# Reading a minibinder interface, mutation by mutation

The target is a BlaI/MecI/CopY family transcriptional regulator from an uncultured Acetatifactor species, possibly just one domain of it.

Target sequence: MKGKHQLTKTEYEIMCLLWQHPGRIKTKEVLGKMNLSGKNWKRQTLNTLLYRLDQKQLVERTHAYVESIASKERLLQLQTQDMLDDLYGGEYLNFIAALTKNTSIENILDECNVPQSLMLN

Starting binder sequence: MSEKEKLIEKAKERLEEARKHIIKIFEEALRNPSDGDKEEIEEILFNYSQENRQKFFILDKILEELS

Folding the sequences together gives this model.
Amino acid sequence: MKGKHQLTKTEYEIMCLLWQHPGRIKTKEVLGKMNLSGKNWKRQTLNTLLYRLDQKQLVERTHAYVESIASKERLLQLQTQDMLDDLYGGEYLNFIAALTKNTSIENILDECNVPQSLMLN
Amino acid sequence: MSEKEKLIEKAKERLEEARKHIIKIFEEALRNPSDGDKEEIEEILFNYSQENRQKFFILDKILEELS
Repeated sequence: MKGKHQLTKTEYEIMCLLWQHPGRIKTKEVLGKMNLSGKNWKRQTLNTLLYRLDQKQLVERTHAYVESIASKERLLQLQTQDMLDDLYGGEYLNFIAALTKNTSIENILDECNVPQSLMLN
Repeated sequence: MSEKEKLIEKAKERLEEARKHIIKIFEEALRNPSDGDKEEIEEILFNYSQENRQKFFILDKILEELS
């Protein structure tokens, strides 16, 4: 996946942990919880993953603490915009056309009486 | 149900049909994986599931915009 906000499975697991924790959490505690779940990480592994999440603007890191700064819902919004922009030209109707296979956008609009405003984005 | 809603429901049906096929393929692959293959297969399945959730979210947003 080429999306700016798409996550690996491991990155998503970290975000799930952060979403379940009220407020910020110590990085060492995150490491411990991930290792209890079956990971075998050293501190450097977690720091690399948190750096990637920080670059995606999903977490904030301060003095051995980390906190999510995007809700699960906000992440989904960001990911869906990535998908539309990268794969479908930012257009909902291109997405529908791809899913229905060999159906032109114009045919979809005619069948649905979709307002012209949706054709323009 | 309007024609727009029917089209969206058709798109959801196609997504669900594809999901069922893909999950069956990956479940079979996970029955006897080599050690390295299991993690790779799980990552691929996760990526597919993530993308599939995004597609359903887009379809739901379209319904909201049209209602």

All structures and outcomes here are computed rather than measured, so real binding may differ.

## 1. Position 50

What happens with Q to L at position 50, in the binder's second helix?

Result: The mutation is predicted to be harmful. Q50 hydrogen-bonds to the target's Q79 and L7 backbone, whereas the variant cannot be placed reliably. Leucine's side chain can form neither bond, which probably explains the loss. The starting design remains the baseline.

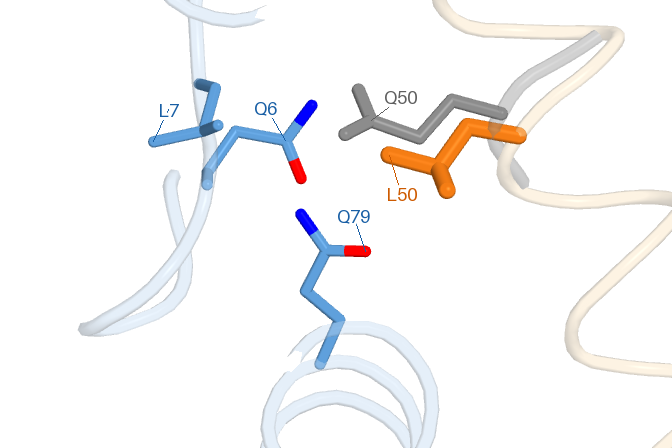
Q to L at position 50 beside target Q6, L7 and Q79, with the old side chain gray, the new one orange and target residues blue. Each close-up shows one of several predicted models, with close polar atoms joined by dashes; only those that persist from model to model count as bonds in the text.

## 2. Position 14

How does reversing a charge in the first helix, R to E at position 14, fare?

Result: It is a predicted gain and becomes the baseline. R14 has no consistent partner, while E14 touches and hydrogen-bonds to target T103, whose hydroxyl plausibly suits a carboxylate. Binder I22 and Y48 also gain contact with target I108, although binder A11 loses target L99 and Q50 loses its hydrogen bonds.

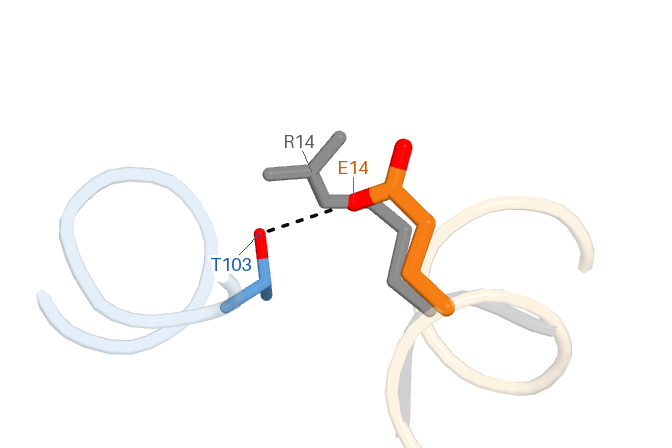
R to E at position 14 with target T103, the old binder overlaid on the new pose.

## 3. Positions 14 and 58

What about E to D at position 14 together with I to P at position 58?

Result: The variant ranks far worse, with no dependable placement, so the baseline stands. Aspartate may be too short to reach target T103. Proline tends to break helices, and here replaces an isoleucine nestled against target T80, L84, Y92 and F95. Either mutation could be responsible.

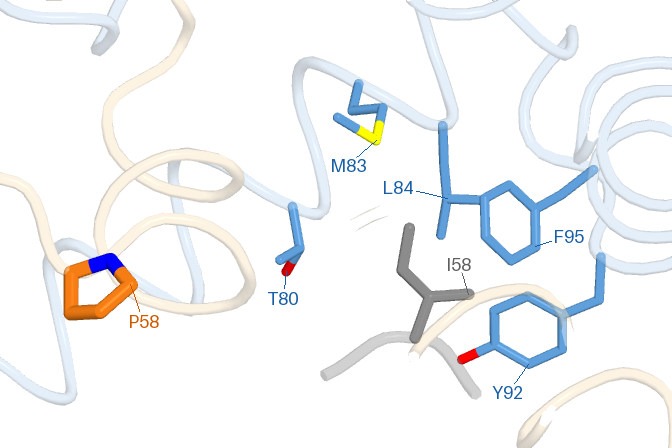
I to P at position 58, overlaid on the earlier pose, with target T80, M83, L84, Y92 and F95.

## 4. Position 54

What does Q to A at position 54 do?

Result: A large predicted loss follows, and Q54 stays. This second-helix glutamine hydrogen-bonds to target Q6 and Q79 while lying against Q79, T80 and M83. Alanine has neither the reach nor the amide, which may be why the variant's position on the target is uncertain.

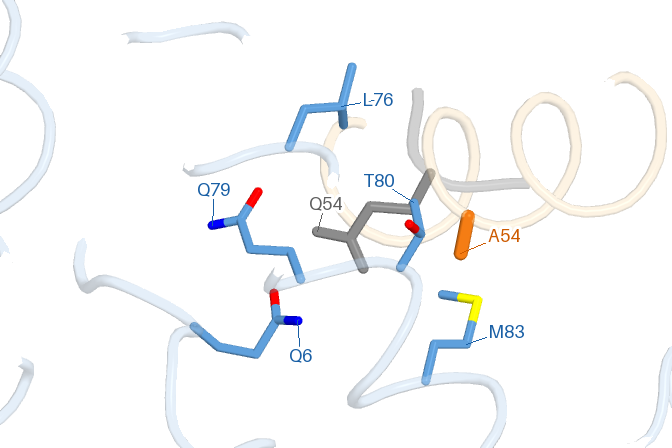
Q to A at position 54, overlaid on the earlier pose, with target Q6, L76, Q79, T80 and M83.

## 5. Positions 47 and 57

How do N to Q at position 47 and F to Y at position 57 work together?

Result: The pair is predicted to stabilize the complex, and both enter the baseline. N47 only grazes target L7, but the longer Q47 hydrogen-bonds to its backbone. Y57 keeps the ring's contacts with target L76, Q77 and T80, and binder E43 gains target T8. The new bond is an appealing explanation, but neither mutation is tested alone.

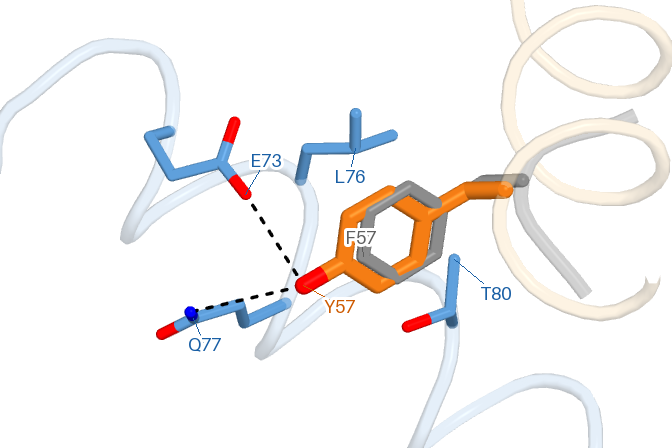
F to Y at position 57 with target E73, L76, Q77 and T80.

## 6. Position 65

What comes of E to W at position 65, near the binder's C-terminus?

Result: This variant ranks worse and is set aside. E65 skims target Y92, whereas W65 meets target L118 in a shifted pose. Binder L7 gains target I108, but binder H21 loses target I105 and binder I22 loses target I108 and L109. The new contacts apparently do not repay those given up.

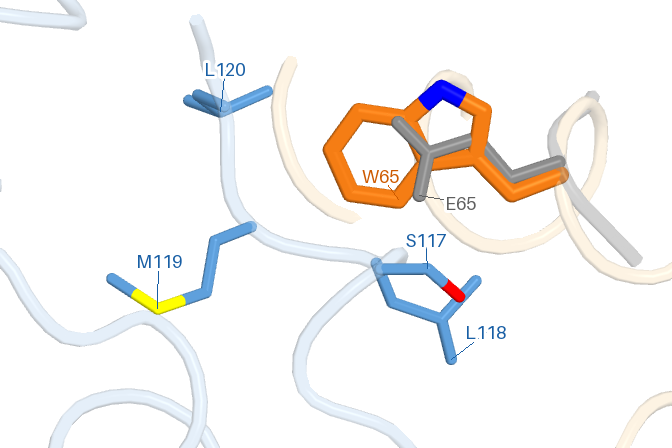
E to W at position 65 with target S117, L118, M119 and L120, the old binder overlaid on the new pose.

## 7. Position 47

How does the similarly shaped Q to E at position 47 compare?

Result: It is predicted to be very harmful, so Q47 remains. The hydrogen bond to the target's L7 backbone disappears, and E47 finds no lasting contact. Glutamine's amide can donate a hydrogen bond and charged glutamate cannot, suggesting that this site needs a donor.

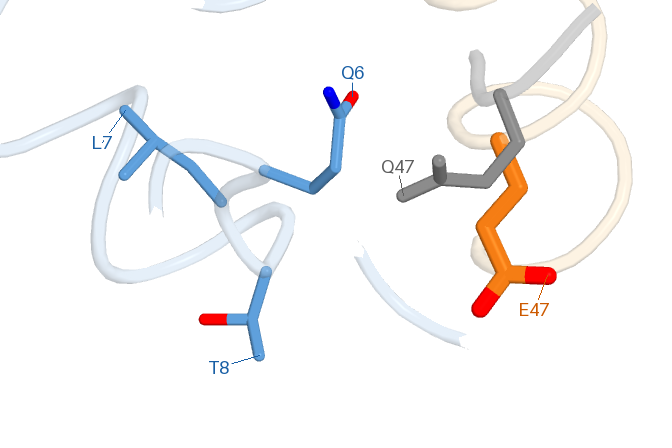
Q to E at position 47 with target Q6, L7 and T8.

## 8. Position 26

What is the effect of F to V at position 26, in the first helix?

Result: The mutation is a predicted loss and is dropped. F26 rests on V114 in a target loop, which the shorter valine seems unable to reach. Binder A18, I25 and I44 pick up target I108, I105 and V114, respectively, but apparently without compensating.

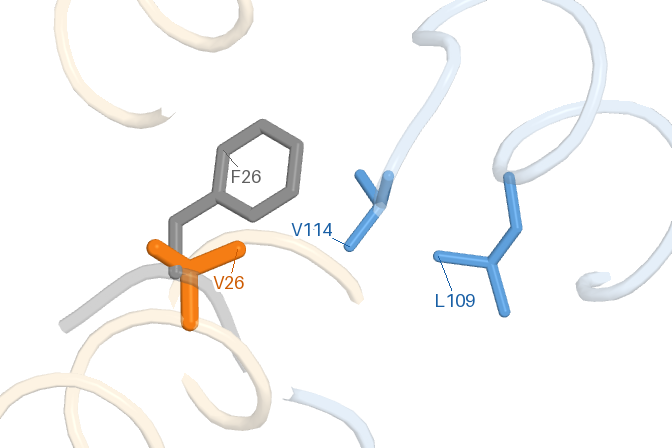
F to V at position 26 with target L109 and V114.

## 9. Positions 42 and 44

What follows from E to K at position 42 plus I to H at position 44?

Result: The pair ranks much worse, and the baseline is unchanged. E42 only brushes target K9, as I44 does target C112, N113 and V114, yet the variant has no reliable pose. Such light contacts explain little. Repulsion between binder K42 and target K9 is possible, as is poorer packing by histidine.

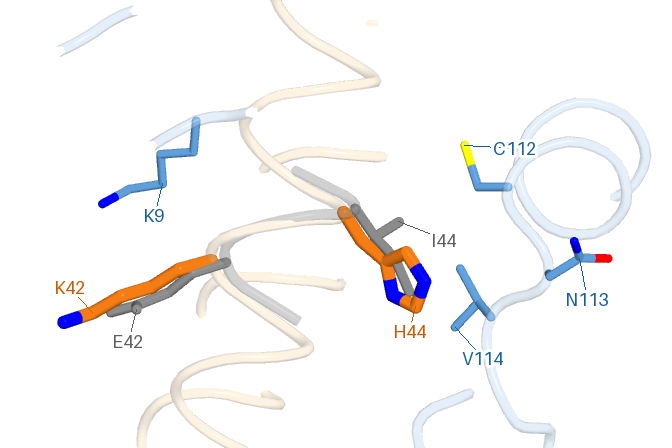
I to H at position 44 and E to K at position 42, overlaid on the earlier pose, with target K9, C112, N113 and V114.

## 10. Position 55

What does an aromatic ring do in K to Y at position 55?

Result: It is predicted to destabilize the complex considerably, and K55 is kept. Both side chains contact target M83 and F95. Elsewhere, however, binder H21 loses target I105, and binder I22 and Y48 lose target I108. The rigid ring may disturb how the helices sit, although the local contacts do not show why.

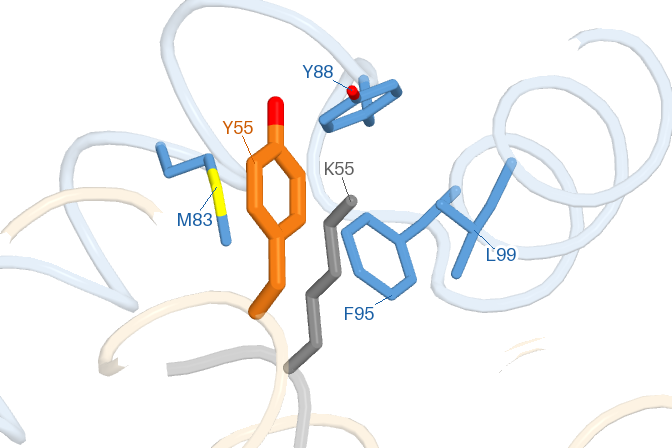
K to Y at position 55 with target M83, Y88, F95 and L99.

## 11. Position 58

How does I to R at position 58 turn out?

Result: The variant ranks far below the baseline and is discarded. I58 fits a largely hydrophobic patch formed by target T80, L84, Y92 and F95, while the arginine variant cannot be positioned with confidence. Burying a long, charged side chain there is probably costly.

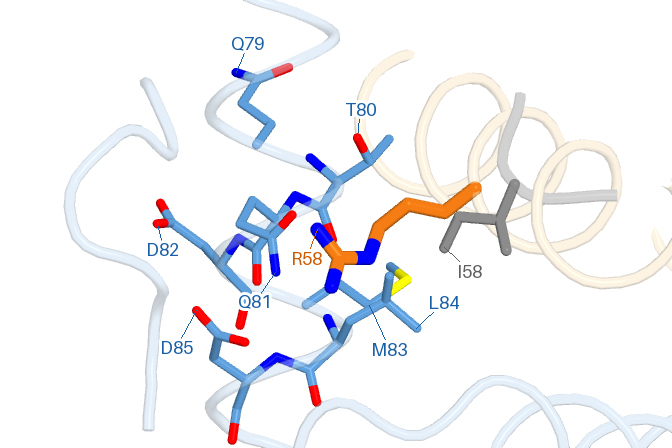
I to R at position 58, overlaid on the earlier pose, with target Q79, T80, Q81, D82, M83, L84 and D85.

## 12. Position 59

And next door, what about L to A at position 59?

Result: This is a large predicted loss, so L59 stays. Leucine lies against target F95 and L99, and with alanine no trustworthy pose emerges. Alanine is also nonpolar and favors helices, so the missing bulk is the likely cause.

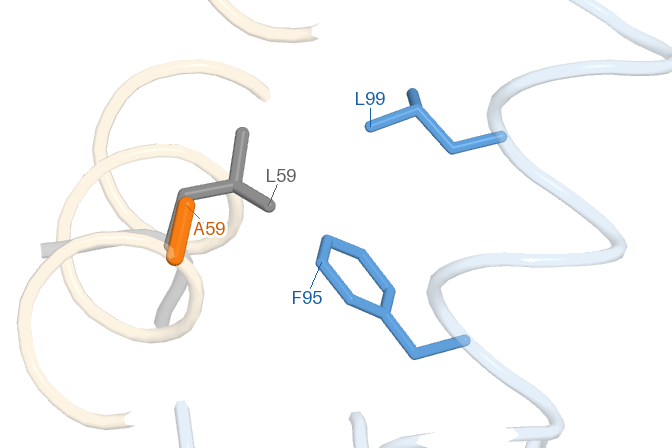
L to A at position 59, overlaid on the earlier pose, with target F95 and L99.

## 13. Positions 57 and 62

What happens when Y to Q at position 57 accompanies I to M at position 62?

Result: The combination is predicted to be strongly harmful and is not adopted. Y57 covers target L76, Q77 and T80, and I62 meets target Y92 and I96; the variant's placement is unresolved. Losing the flat ring could matter, as could trading a branched side chain for a flexible one, but the effects cannot be separated.

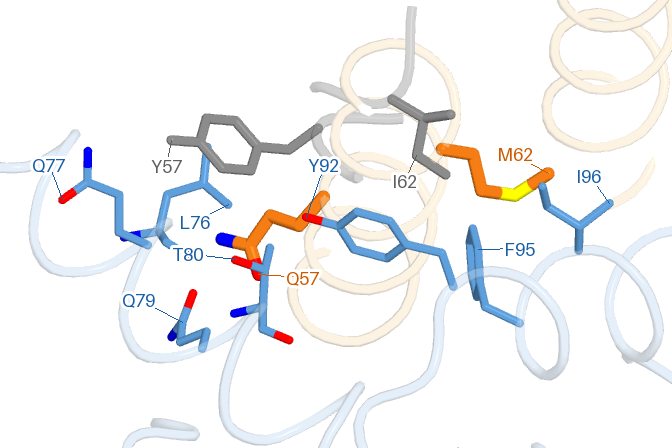
Y to Q at position 57 and I to M at position 62, overlaid on the earlier pose, with target L76, Q77, Q79, T80, Y92, F95 and I96.

## 14. Position 43

How does the complex respond to E to D at position 43?

Result: It ranks far worse, and E43 is retained. Glutamate touches target T8 and hydrogen-bonds to the target's K9 backbone, while aspartate only grazes K9. Binder Y48 also loses target I108. Since the charge is unchanged, reach is probably what counts.

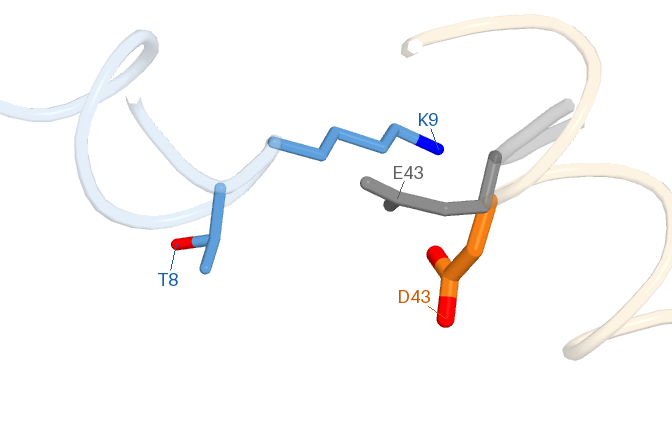
E to D at position 43 with target T8 and K9.

## 15. Position 11

What does A to L at position 11, in the first helix, bring?

Result: The mutation is predicted to be helpful and joins the baseline. A11 scarcely reaches target L99, whereas L11 settles against target I96, L99 and T100. Filling this mostly nonpolar space seems to outweigh binder E51's lost contact with target M83.

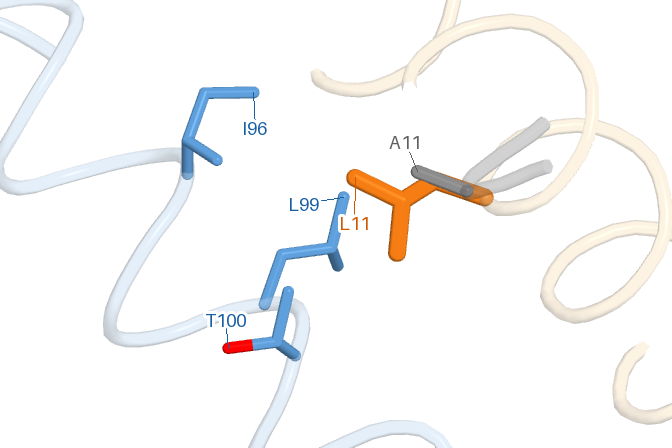
A to L at position 11 with target I96, L99 and T100.

## 16. Position 50

How does Q to R at position 50 fare?

Result: A large loss is predicted, and the baseline holds. In this baseline Q50 touches target Q6 and hydrogen-bonds to target Q79 and the L7 backbone. The arginine variant has no convincing pose. Given the leucine result too, the site appears to need glutamine's particular size and polarity.

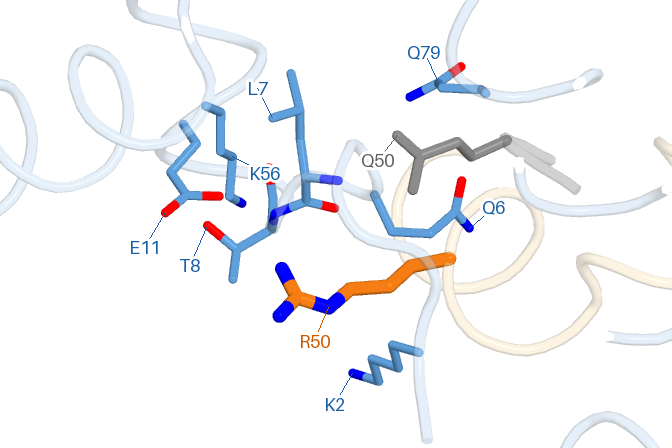
Q to R at position 50, overlaid on the earlier pose, with target K2, Q6, L7, T8, E11, K56 and Q79.

## 17. Positions 50 and 54

What if Q to R at position 50 is combined with Q to A at position 54?

Result: The variant ranks far worse and is left behind. In a shifted pose, R50 touches target M1 and hydrogen-bonds to target Y12 and Q79, but gives up the L7 backbone. A54 keeps target T80 and M83 without glutamine's hydrogen bonds. Binder I8 and L11 lose target I96, and L11 also loses L99. New contacts from binder K10, E14 and Q47 apparently cannot replace the original fit.

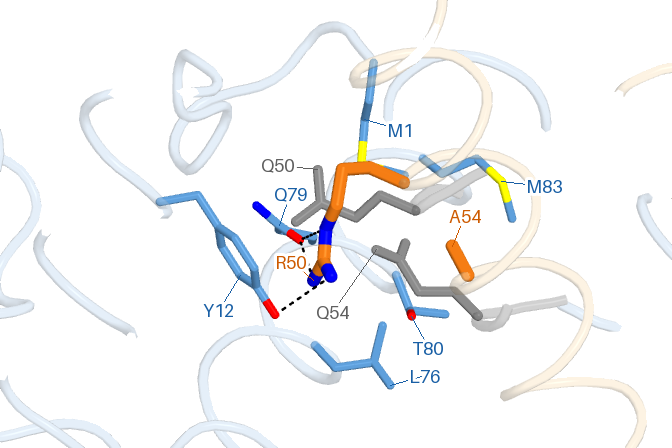
Q to A at position 54 and Q to R at position 50 with target M1, Y12, L76, Q79, T80 and M83, the old binder overlaid on the new pose.

## 18. Position 18

What is the outcome of A to Y at position 18?

Result: It is predicted to destabilize the complex greatly, so A18 stays. Alanine lightly touches target T103, I105 and I108, while tyrosine meets target L99 as the pose shifts. Binder L7 and K10 gain contacts, but binder I8 loses target I96, H21 loses target I105, and E14 loses its bond to target T103. The ring probably has too little room.

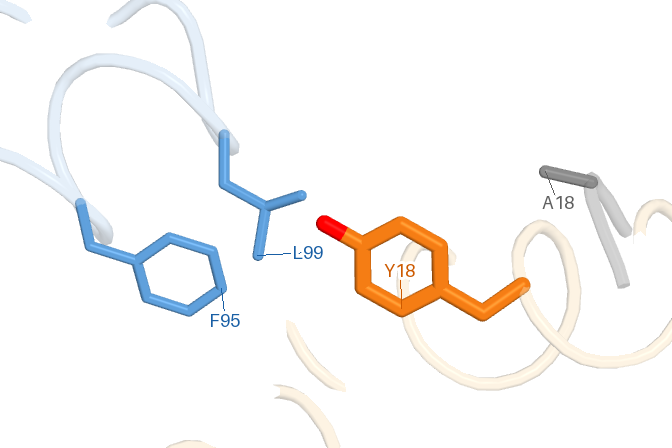
A to Y at position 18 with target F95 and L99, the old binder overlaid on the new pose.

## 19. Position 28

What does E to R at position 28 do?

Result: This variant ranks much worse and is not kept. E28 lies against target L120, and with arginine the binder's placement becomes uncertain. That contact does not explain so large an effect.

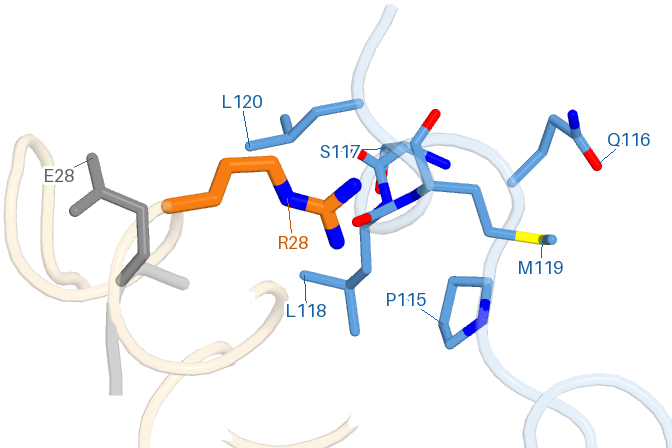
E to R at position 28, overlaid on the earlier pose, with target P115, Q116, S117, L118, M119 and L120.

## What this target wants from a binder

The best design, variant 15, carries A to L at position 11, R to E at 14, N to Q at 47 and F to Y at 57. It ranks far better than the start, and its interface is confidently predicted.

Final binder sequence: MSEKEKLIEKLKEELEEARKHIIKIFEEALRNPSDGDKEEIEEILFQYSQENRQKFYILDKILEELS

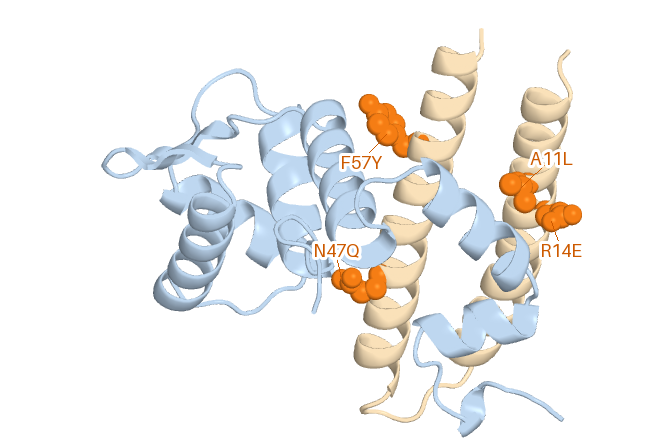
The final complex, with the target pale blue, the binder pale orange and side chains that differ from the start as orange spheres.

The predictions favor substantial aliphatic side chains at binder positions 11, 58 and 59, covering the target's hydrophobic surface around Y92, F95, I96 and L99, with binder I62 alongside. Binder F26 supplies a ring against target V114. Binder Y57 lays another along target L76, Q77 and T80, and in the final model hydrogen-bonds to target E73. That model also has binder K55 forming a salt bridge with target E111.

Polar positions appear to need exact length and chemistry. The favored binder residues are glutamate at 14 for target T103, glutamate at 43 for the target's K9 backbone, and glutamines at 47, 50 and 54 for target Q6, Q79 and the L7 backbone.

The predictions disfavor shortening binder positions 26, 43, 54 or 59, introducing charge at 47, 50 or 58, and reversing it at 28. Added bulk is favored at 11, where there seems to be space to fill, but aromatic rings at 18, 55 or 65 cost contacts elsewhere on the target.